Interviewer: The target is the DNA polymerase beta subunit from Desulfobacterales, with this sequence: MNISQKNLATYRETARKKENAAKEQIQYRYKKAWKTAYNLSKILKEEFHVTETFVFGSLGYLRPELFHMHSDIDIAVRGLDHKKYYSAVARLMDCDFEVDLIMMDFASNKLRQRIEKEGILL

The starting nanobody is: EVQLVESGGGLVQPGGSLRLSCAASGSISSILIMAWYRQAPGKGRELVAGITNTGGTDYADSVKGRFTISRDNAKNTLYLQMNSLRPEDTAVYYCAFLILLRGADYPTDYWGQGTLVTVSS

Structure prediction before any mutation:
């Protein structure tokens, strides 16, 4: 193997290692996001008395590659007093992820139907 | 301890049908997502179909209209009805469930060992 071929082989191996490390980070972050989402659901049920909590969006699939490093945790709820919305958002922001909180009663019909049909009820 | 056991794979001619099953056992509180993945030789694993605990389904474009995912919640069993099979469907098929075990703090994913589907004339 001449120097040029040796350098090319080194570049290819480095690229493969970088790709594998990125896949492992995505898997780790996906699992951590699910742990976080489940804990946030408990907070919403216990402290804000919501009746139903859904996870939807990129986290709501068994496709970790769709949950990028900057992806939000998308949560929808029923039974949240709308006057408590910003208090709930503030409580949920105490975690490592950006969280979107949707009140089902104020969502568009299209979004509500999508969450009911495709979301994961916690 | 959770075990997922796939069954129903085999050899079938193009245009034929197979039905895969996957049963979960263990101290399960709830199953949030059930899905089928497949992996052809020399290729990456890809999602085939998924179903949520609300009944929402998602299918890979390559199987839409030919495959149907369903679940039996009383039996903790997932099914995949595969019709109009093509040689391109040849793969090892895996079930995967996102499961909250009794007493667990959060759900985690579990995988079966796989069942081989071969579509060949």
């Amino acid at each position: 193997m001449n120097i040029s071929q040796k350098n090319l082989a080194t570049y290819r191996e480095t690229a493969r290692k970088k790709e594998n490390a990125a896949k492992e980070q995505i898997q780790y972050r996906y699992k951590k996001a699910w742990k976080t989402a489940y804990n946030l659901s408990k907070i919403l049920k216990e402290e804000f008395h919501v009746t139903e909590t859904f996870v939807f969006g990129s986290l709501g699939y068994l496709r970790p590659e769709l949950f990028h490093m900057h992806s939000d945790i998308d949560i929808a709820v029923r039974g949240l007093d709308h006057k408590k919305y910003y208090s709930a958002v503030a409580r949920l922001m105490d975690c490592d992820f950006e969280v979107d909180l949707i009140m089902m009663d104020f969502a568009s019909n299209k979004l509500r139907q999508r969450i009911e049909k495709e979301g994961i009820l916690l | 301890e959770v075990q997922l056991v796939e069954s129903g794979g085999g050899l079938v001619q193009p245009g034929g049908s197979l039905r895969l099953s996957c049963a979960a056992s263990g101290s399960i509180s709830s199953i949030l997502i059930m899905a089928w993945y497949r992996q052809a030789p020399g290729k990456g694993r890809e999602l085939v179909a998924g179903i949520t605990n609300t009944g929402g389904t998602d299918y890979a474009d390559s199987v839409k209209g030919r495959f149907t995912i369903s679940r039996d919640n009383a039996k903790n069993t997932l099914y995949l009805q595969m019709n109009s099979l093509r040689p391109e469907d040849t793969a090892v098929y895996y079930c995967a469930f996102l499961i909250l075990l009794r007493g667990a703090d959060y759900p985690t994913d579990y995988w079966g060992q796989g069942t081989l589907v071969t579509v060949s004339s």

Designer: Every structure and every effect on binding here is a computed prediction, not a measurement.

Interviewer: Numbering sequentially along each chain, the first variant changes the binder's I to R at position 33, in CDR1, and Y to F at position 59, in CDR2. What happens?

Designer: It is predicted to bind more tightly and becomes the baseline. I33 rests against the target's L62 and I120. Arginine's long stem keeps that packing, and the residue adds hydrogen bonds to the target's Y30 and the backbone of Y61. Binder position 59, previously without steady contact, gains a backbone hydrogen bond to target R63, while binder D109 loses its salt bridge to K31. Either mutation could contribute to the gain.

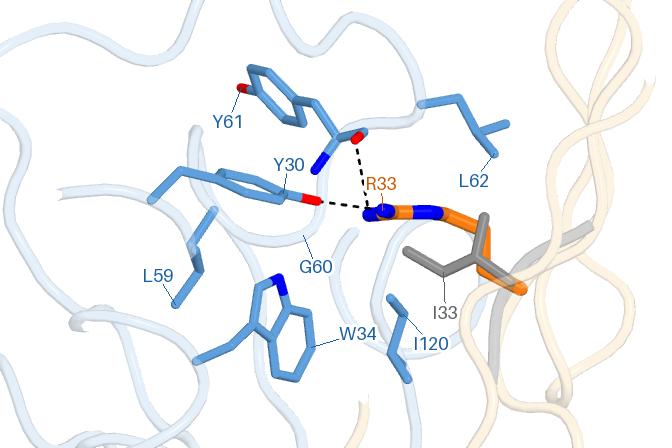
I to R at position 33, with the old side chain gray, the new one orange and target residues, including Y30, Y61, L62 and I120, blue. Each close-up shows one of several predicted models, with close polar atoms joined by dashes; the text follows the consensus of the predictions, so the two can differ.

Interviewer: What about I to L at position 51, in CDR2, with D to S at position 109, in CDR3?

Designer: That ranks worse, so the baseline stays. Binder D109 hydrogen bonds to target Y30, whereas the shorter serine only grazes Y30 and L62. Position 51 loses its faint contact with L62, and its neighbor T52 loses a hydrogen bond to the target's G119 backbone. The cost could lie at either site.

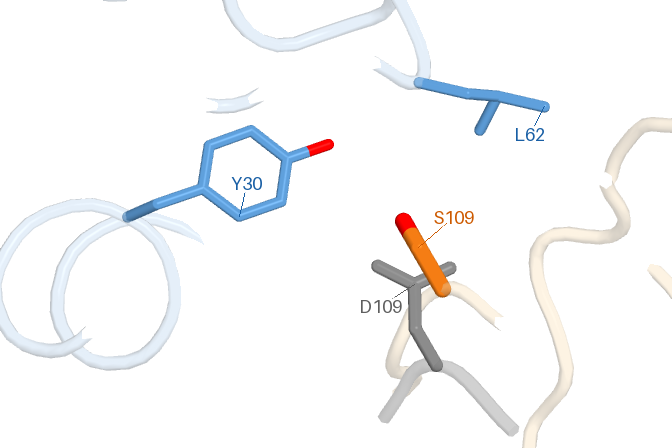
D to S at position 109, beside target Y30 and L62.

Interviewer: And Y to F at position 106, in CDR3?

Designer: The mutation is predicted to be neutral and is not kept. Both rings lie against the target's helical residues K35 and Y38, which suggests that the hydroxyl adds little.

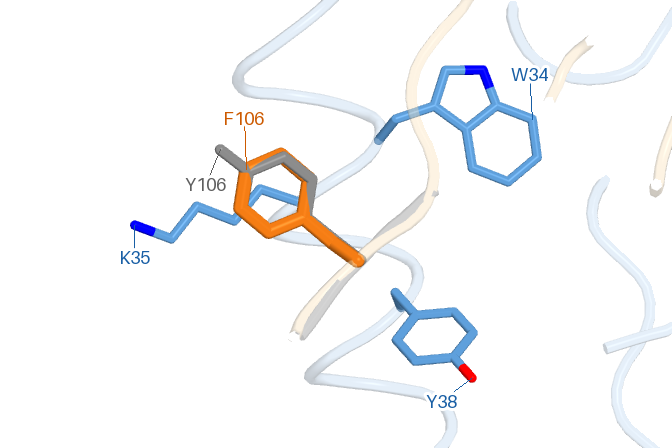
Y to F at position 106, with target W34, K35 and Y38.

Interviewer: Suppose it is Y to W at position 106, along with T to S at position 57, in CDR2?

Designer: This ranks about the same, and neither mutation carries forward. Tryptophan meets the same target residues, K35 and Y38, with no evident benefit from its larger ring. Position 57 only brushes target K117 as either threonine or serine.

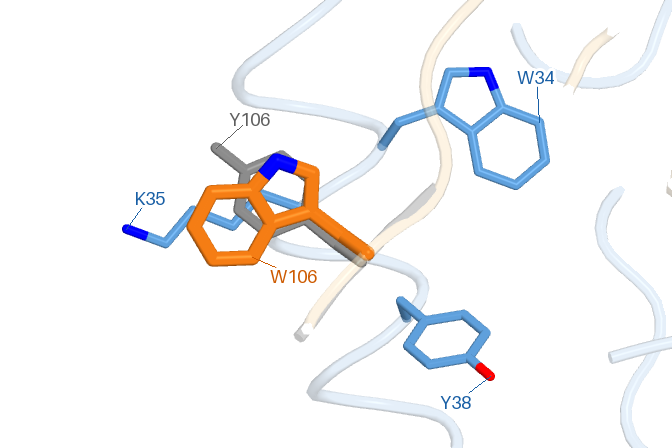
Y to W at position 106, with target W34, K35 and Y38.

Interviewer: In CDR1, how does L to V at position 32 fare with R to L at position 33?

Designer: The variant is a far poorer predicted binder and is dropped. In the baseline, both residues touch target I120, and R33 also engages Y30, Y61 and L62. The variant cannot be placed reliably on the target, so its contacts are unknown. Leucine's side chain cannot hydrogen bond and valine has less reach, but those are only possible explanations.

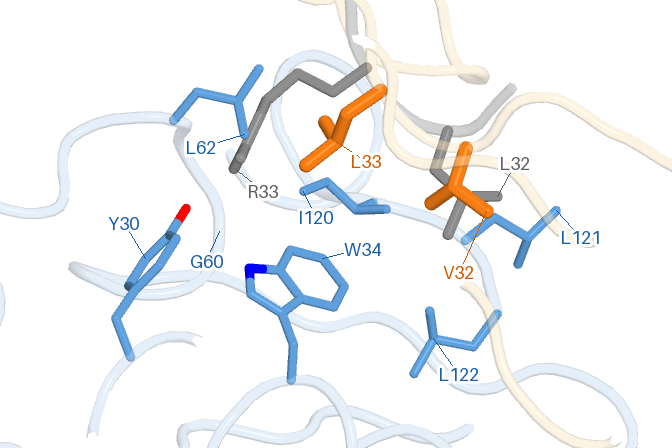
R to L at position 33 and L to V at position 32, with target Y30, L62 and I120.

Interviewer: What comes of L to M at position 32 with P to Y at position 107, in CDR3?

Designer: Predicted binding is about unchanged, so the baseline stands. Methionine keeps the contact with target I120, tyrosine keeps those with W34 and Y38, and both reach L122. However, binder Y106 leaves target Y38, and binder D109 loses its hydrogen bond to Y30. The gains and losses may cancel.

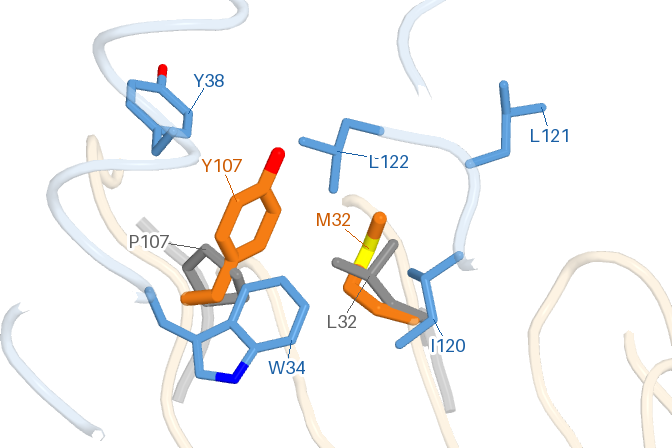
P to Y at position 107 and L to M at position 32, near target W34, Y38, I120 and L122.

Interviewer: Take two CDR2 mutations, G to W at position 50 and G to E at position 56.

Designer: Together they are expected to hurt, and both glycines stay. G50 lightly touches target L62, and G56 lightly touches K117. Despite their size, the tryptophan only skims target E118, and the glutamate E116 and K117. Meanwhile, binder R33 loses its bond to the Y61 backbone, and framework residues Y37 and L47 lose their packing against target P64 and R63, respectively. The added bulk may shift the binder out of position.

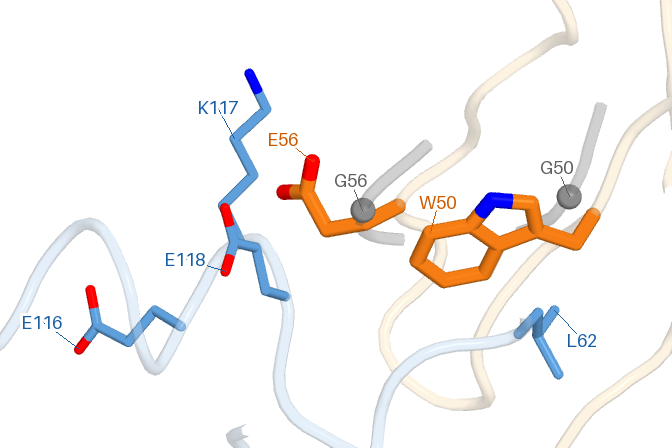
G to W at position 50 and G to E at position 56, with target L62, E116, K117 and E118.

Interviewer: What does P to I at position 107 do by itself?

Designer: It is predicted to be neutral, and proline is retained. Isoleucine covers the same target aromatics, W34 and Y38. CDR2 picks up contacts with target L62 and K117, while binder Y106 loses Y38. Proline's ring appears replaceable by another hydrophobic side chain.

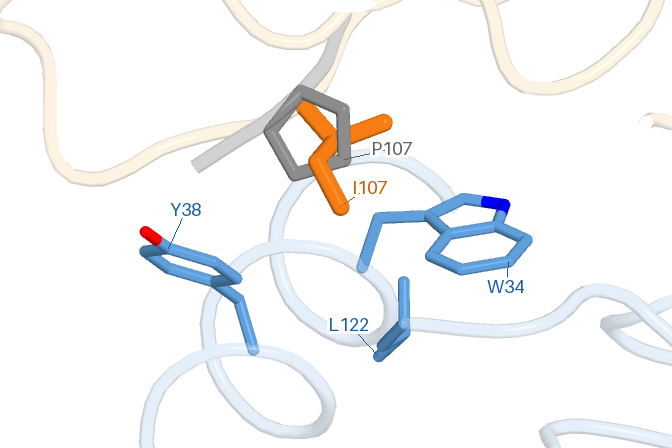
P to I at position 107, near target W34, Y38 and L122.

Interviewer: And R to V at position 33 alone?

Designer: That variant is predicted to bind more weakly, so arginine stays. Valine still sits against target L62 and I120 but loses the hydrogen bonds to Y30 and Y61. Binder T52 and T54 also lose bonds to the target's backbone. This single mutation isolates position 33 and suggests that hydrophobic contact is only part of what arginine supplies.

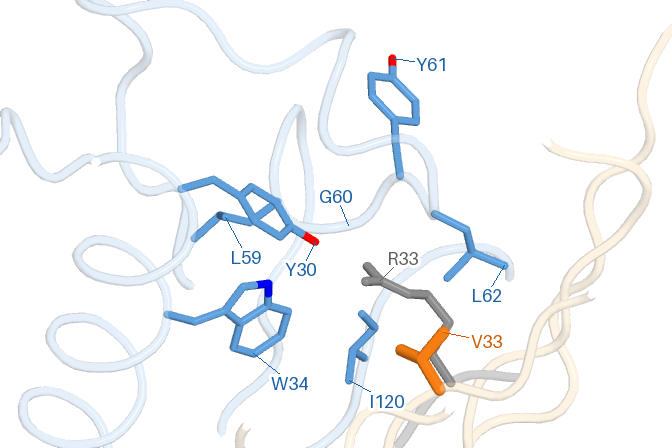
R to V at position 33, among target Y30, Y61, L62 and I120.

Interviewer: How about R to Y at position 33, with T to S at position 54, in CDR2?

Designer: The pair ranks worse and is set aside. Tyrosine keeps the packing against target L62 and I120, but its hydroxyl does not reproduce arginine's hydrogen bonds. Binder T54 nestles against target F54 and L121 and bonds to the backbone of E116 and G119, whereas serine makes only glancing contact with E116 and L121. Threonine's methyl may both pack and orient the hydroxyl, though the two mutations' effects are not separated.

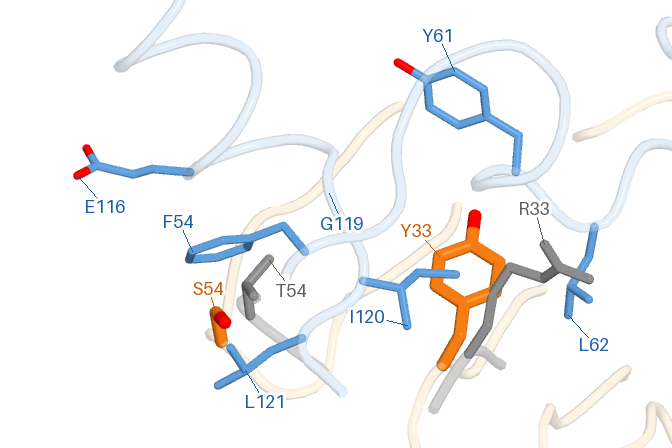
R to Y at position 33 and T to S at position 54, with target F54, L62, E116, I120 and L121.

Interviewer: Staying in CDR2, what about T to V at position 52?

Designer: It is predicted to be beneficial and joins the baseline. Threonine hydrogen bonds to the target's G119 backbone and touches I120. Valine, similar in shape but with a methyl replacing the hydroxyl, gives up that bond and packs against L62, E118 and I120. Next to that leucine and isoleucine, nonpolar contact seems worth more than the hydrogen bond.

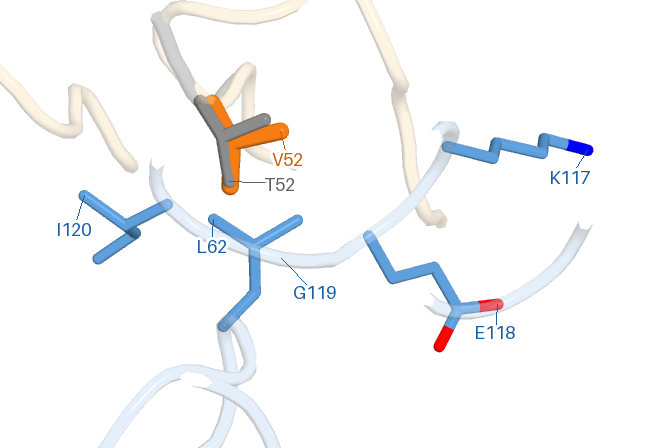
T to V at position 52, with target L62, E118, G119 and I120.

Interviewer: What follows from N to S at position 53, in CDR2, and Y to L at position 106?

Designer: The variant ranks far worse and is discarded. In the baseline, binder N53 bonds to the backbone of target L121, and binder Y106 lies against K35 and Y38. No dependable arrangement of the complex emerges after the change. Serine may be too short, or leucine a poor substitute for a ring, but there are no new contacts to settle it.

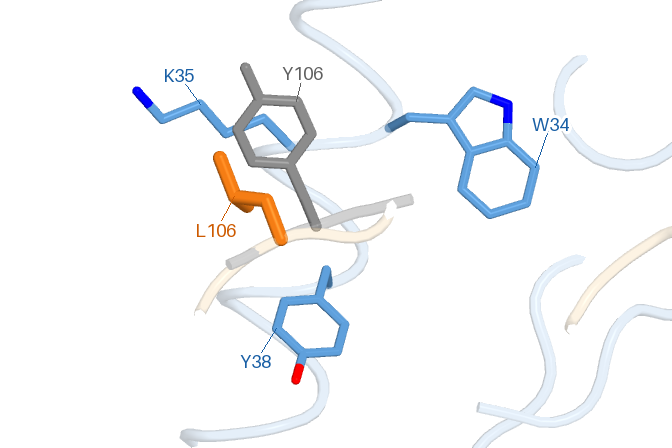
Y to L at position 106, with target W34, K35 and Y38.

Interviewer: Consider S to R at position 30, in CDR1, with I to S at position 51.

Designer: This is a better predicted binder, and both mutations enter the baseline. Binder S30 has no stable contact, but arginine reaches the target's L121 backbone with a hydrogen bond and lies along L122. Binder N53 also gains packing against L121. Position 51 hardly touches target L62 before or after, so arginine is the likelier contributor, although it is not tested alone.

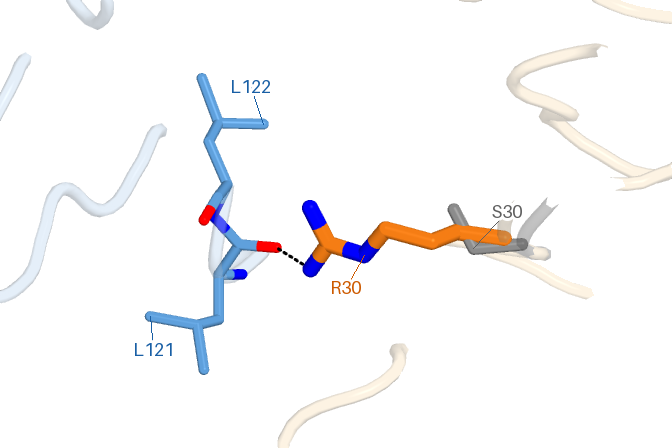
S to R at position 30, beside target L121 and L122.

Interviewer: What if R to S at position 30 is combined with R to I at position 33?

Designer: Predicted binding is much weaker, and the baseline keeps both arginines. Serine loses the contacts with target L121 and L122. Isoleucine preserves the packing against L62 and I120 but not the bonds to Y30 and Y61. In CDR3, D109 also loses target Y30 and P107 loses W34, so the disturbance appears to spread beyond CDR1.

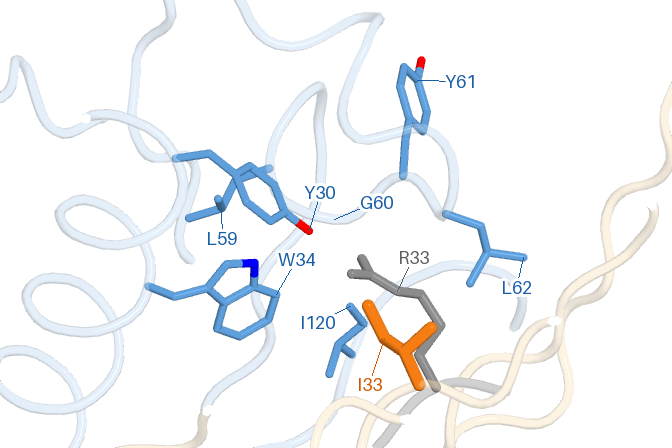
R to I at position 33, among target Y30, W34, Y61, L62 and I120.

Interviewer: And R to S at position 30 with M to S at position 34, also in CDR1?

Designer: That is predicted to be deleterious and is not adopted. The contacts with target L121 and L122 vanish again, although binder R33 gains a bond to the backbone of target L59. Position 34 scarcely meets L62 either way. The result fits a useful role for binder R30, but losing methionine could also disturb the nanobody's own core.

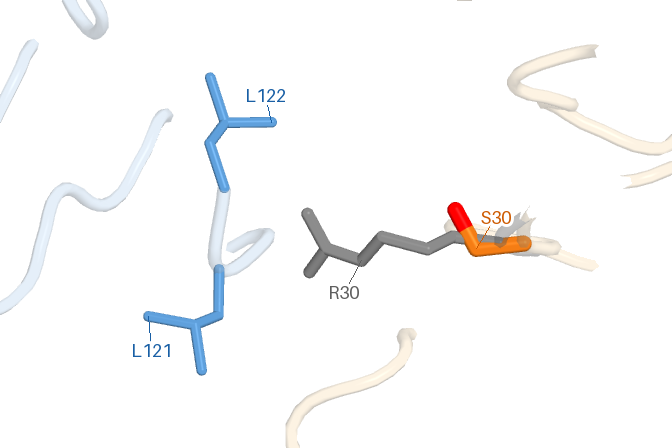
R to S at position 30, beside target L121 and L122.

Interviewer: How does G to R at position 56 do with P to Q at position 107?

Designer: It ranks far worse, leaving the baseline in place. Arginine keeps glycine's backbone hydrogen bond with target K117 and adds packing against K117 and E118. Glutamine, like proline, touches W34 and Y38. Binder T54 gains packing, while V52 and D109 lose theirs against target E118 and Y30, respectively. These contacts do not explain so large a drop. Altered loop shape or a polar amide against aromatic rings might contribute.

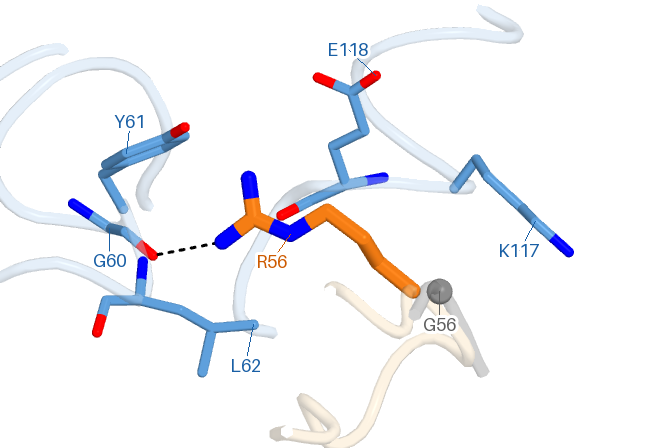
G to R at position 56, with target Y61, L62, K117 and E118.

Interviewer: Which design is best overall?

Designer: It carries R30, R33, S51, V52 and F59, ranks far better than the start and has a confidently predicted interface. Its sequence is: EVQLVESGGGLVQPGGSLRLSCAASGSISRILRMAWYRQAPGKGRELVAGSVNTGGTDFADSVKGRFTISRDNAKNTLYLQMNSLRPEDTAVYYCAFLILLRGADYPTDYWGQGTLVTVSS

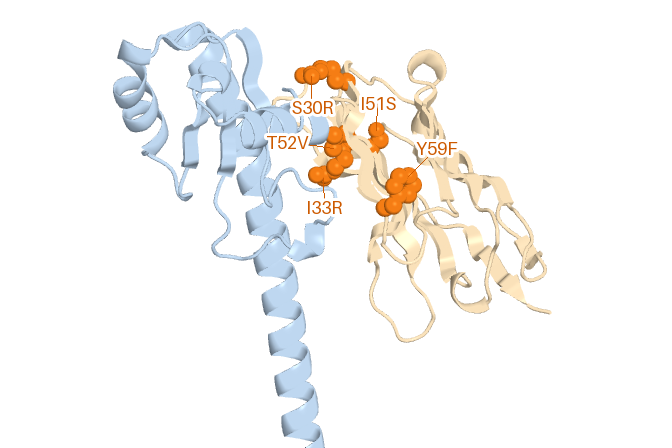
The final complex, with the target pale blue, the binder pale orange and side chains that differ from the start as orange spheres.

Interviewer: So what does this target want from a binder?

Designer: The predictions favor covering the target's L62 and I120 while hydrogen bonding to the nearby backbone. Arginine at binder position 33 does both and also reaches target Y30. Valine is preferred to threonine at 52, and arginine at 30 probably helps by reaching target L121 and L122. The best design also keeps N53, T54 and G56 bonded to the target's backbone, L32 against I120, and Y37, L47, D58 and F59 along the target loop from L62 to P64.

In CDR3, the predictions favor hydrophobic residues at 98, 100, 106 and 107 against the target helix bearing W34 and Y38, with D109 bonded to Y30. Other aromatics are tolerated at 106, as are isoleucine and tyrosine at 107, without predicted gain.

They disfavor replacing binder R33. On the less certain evidence of paired mutations, they also argue against bulk at the glycines at 50 and 56, glutamine at 107, leucine at 106, and serine at 53, 54 or 109.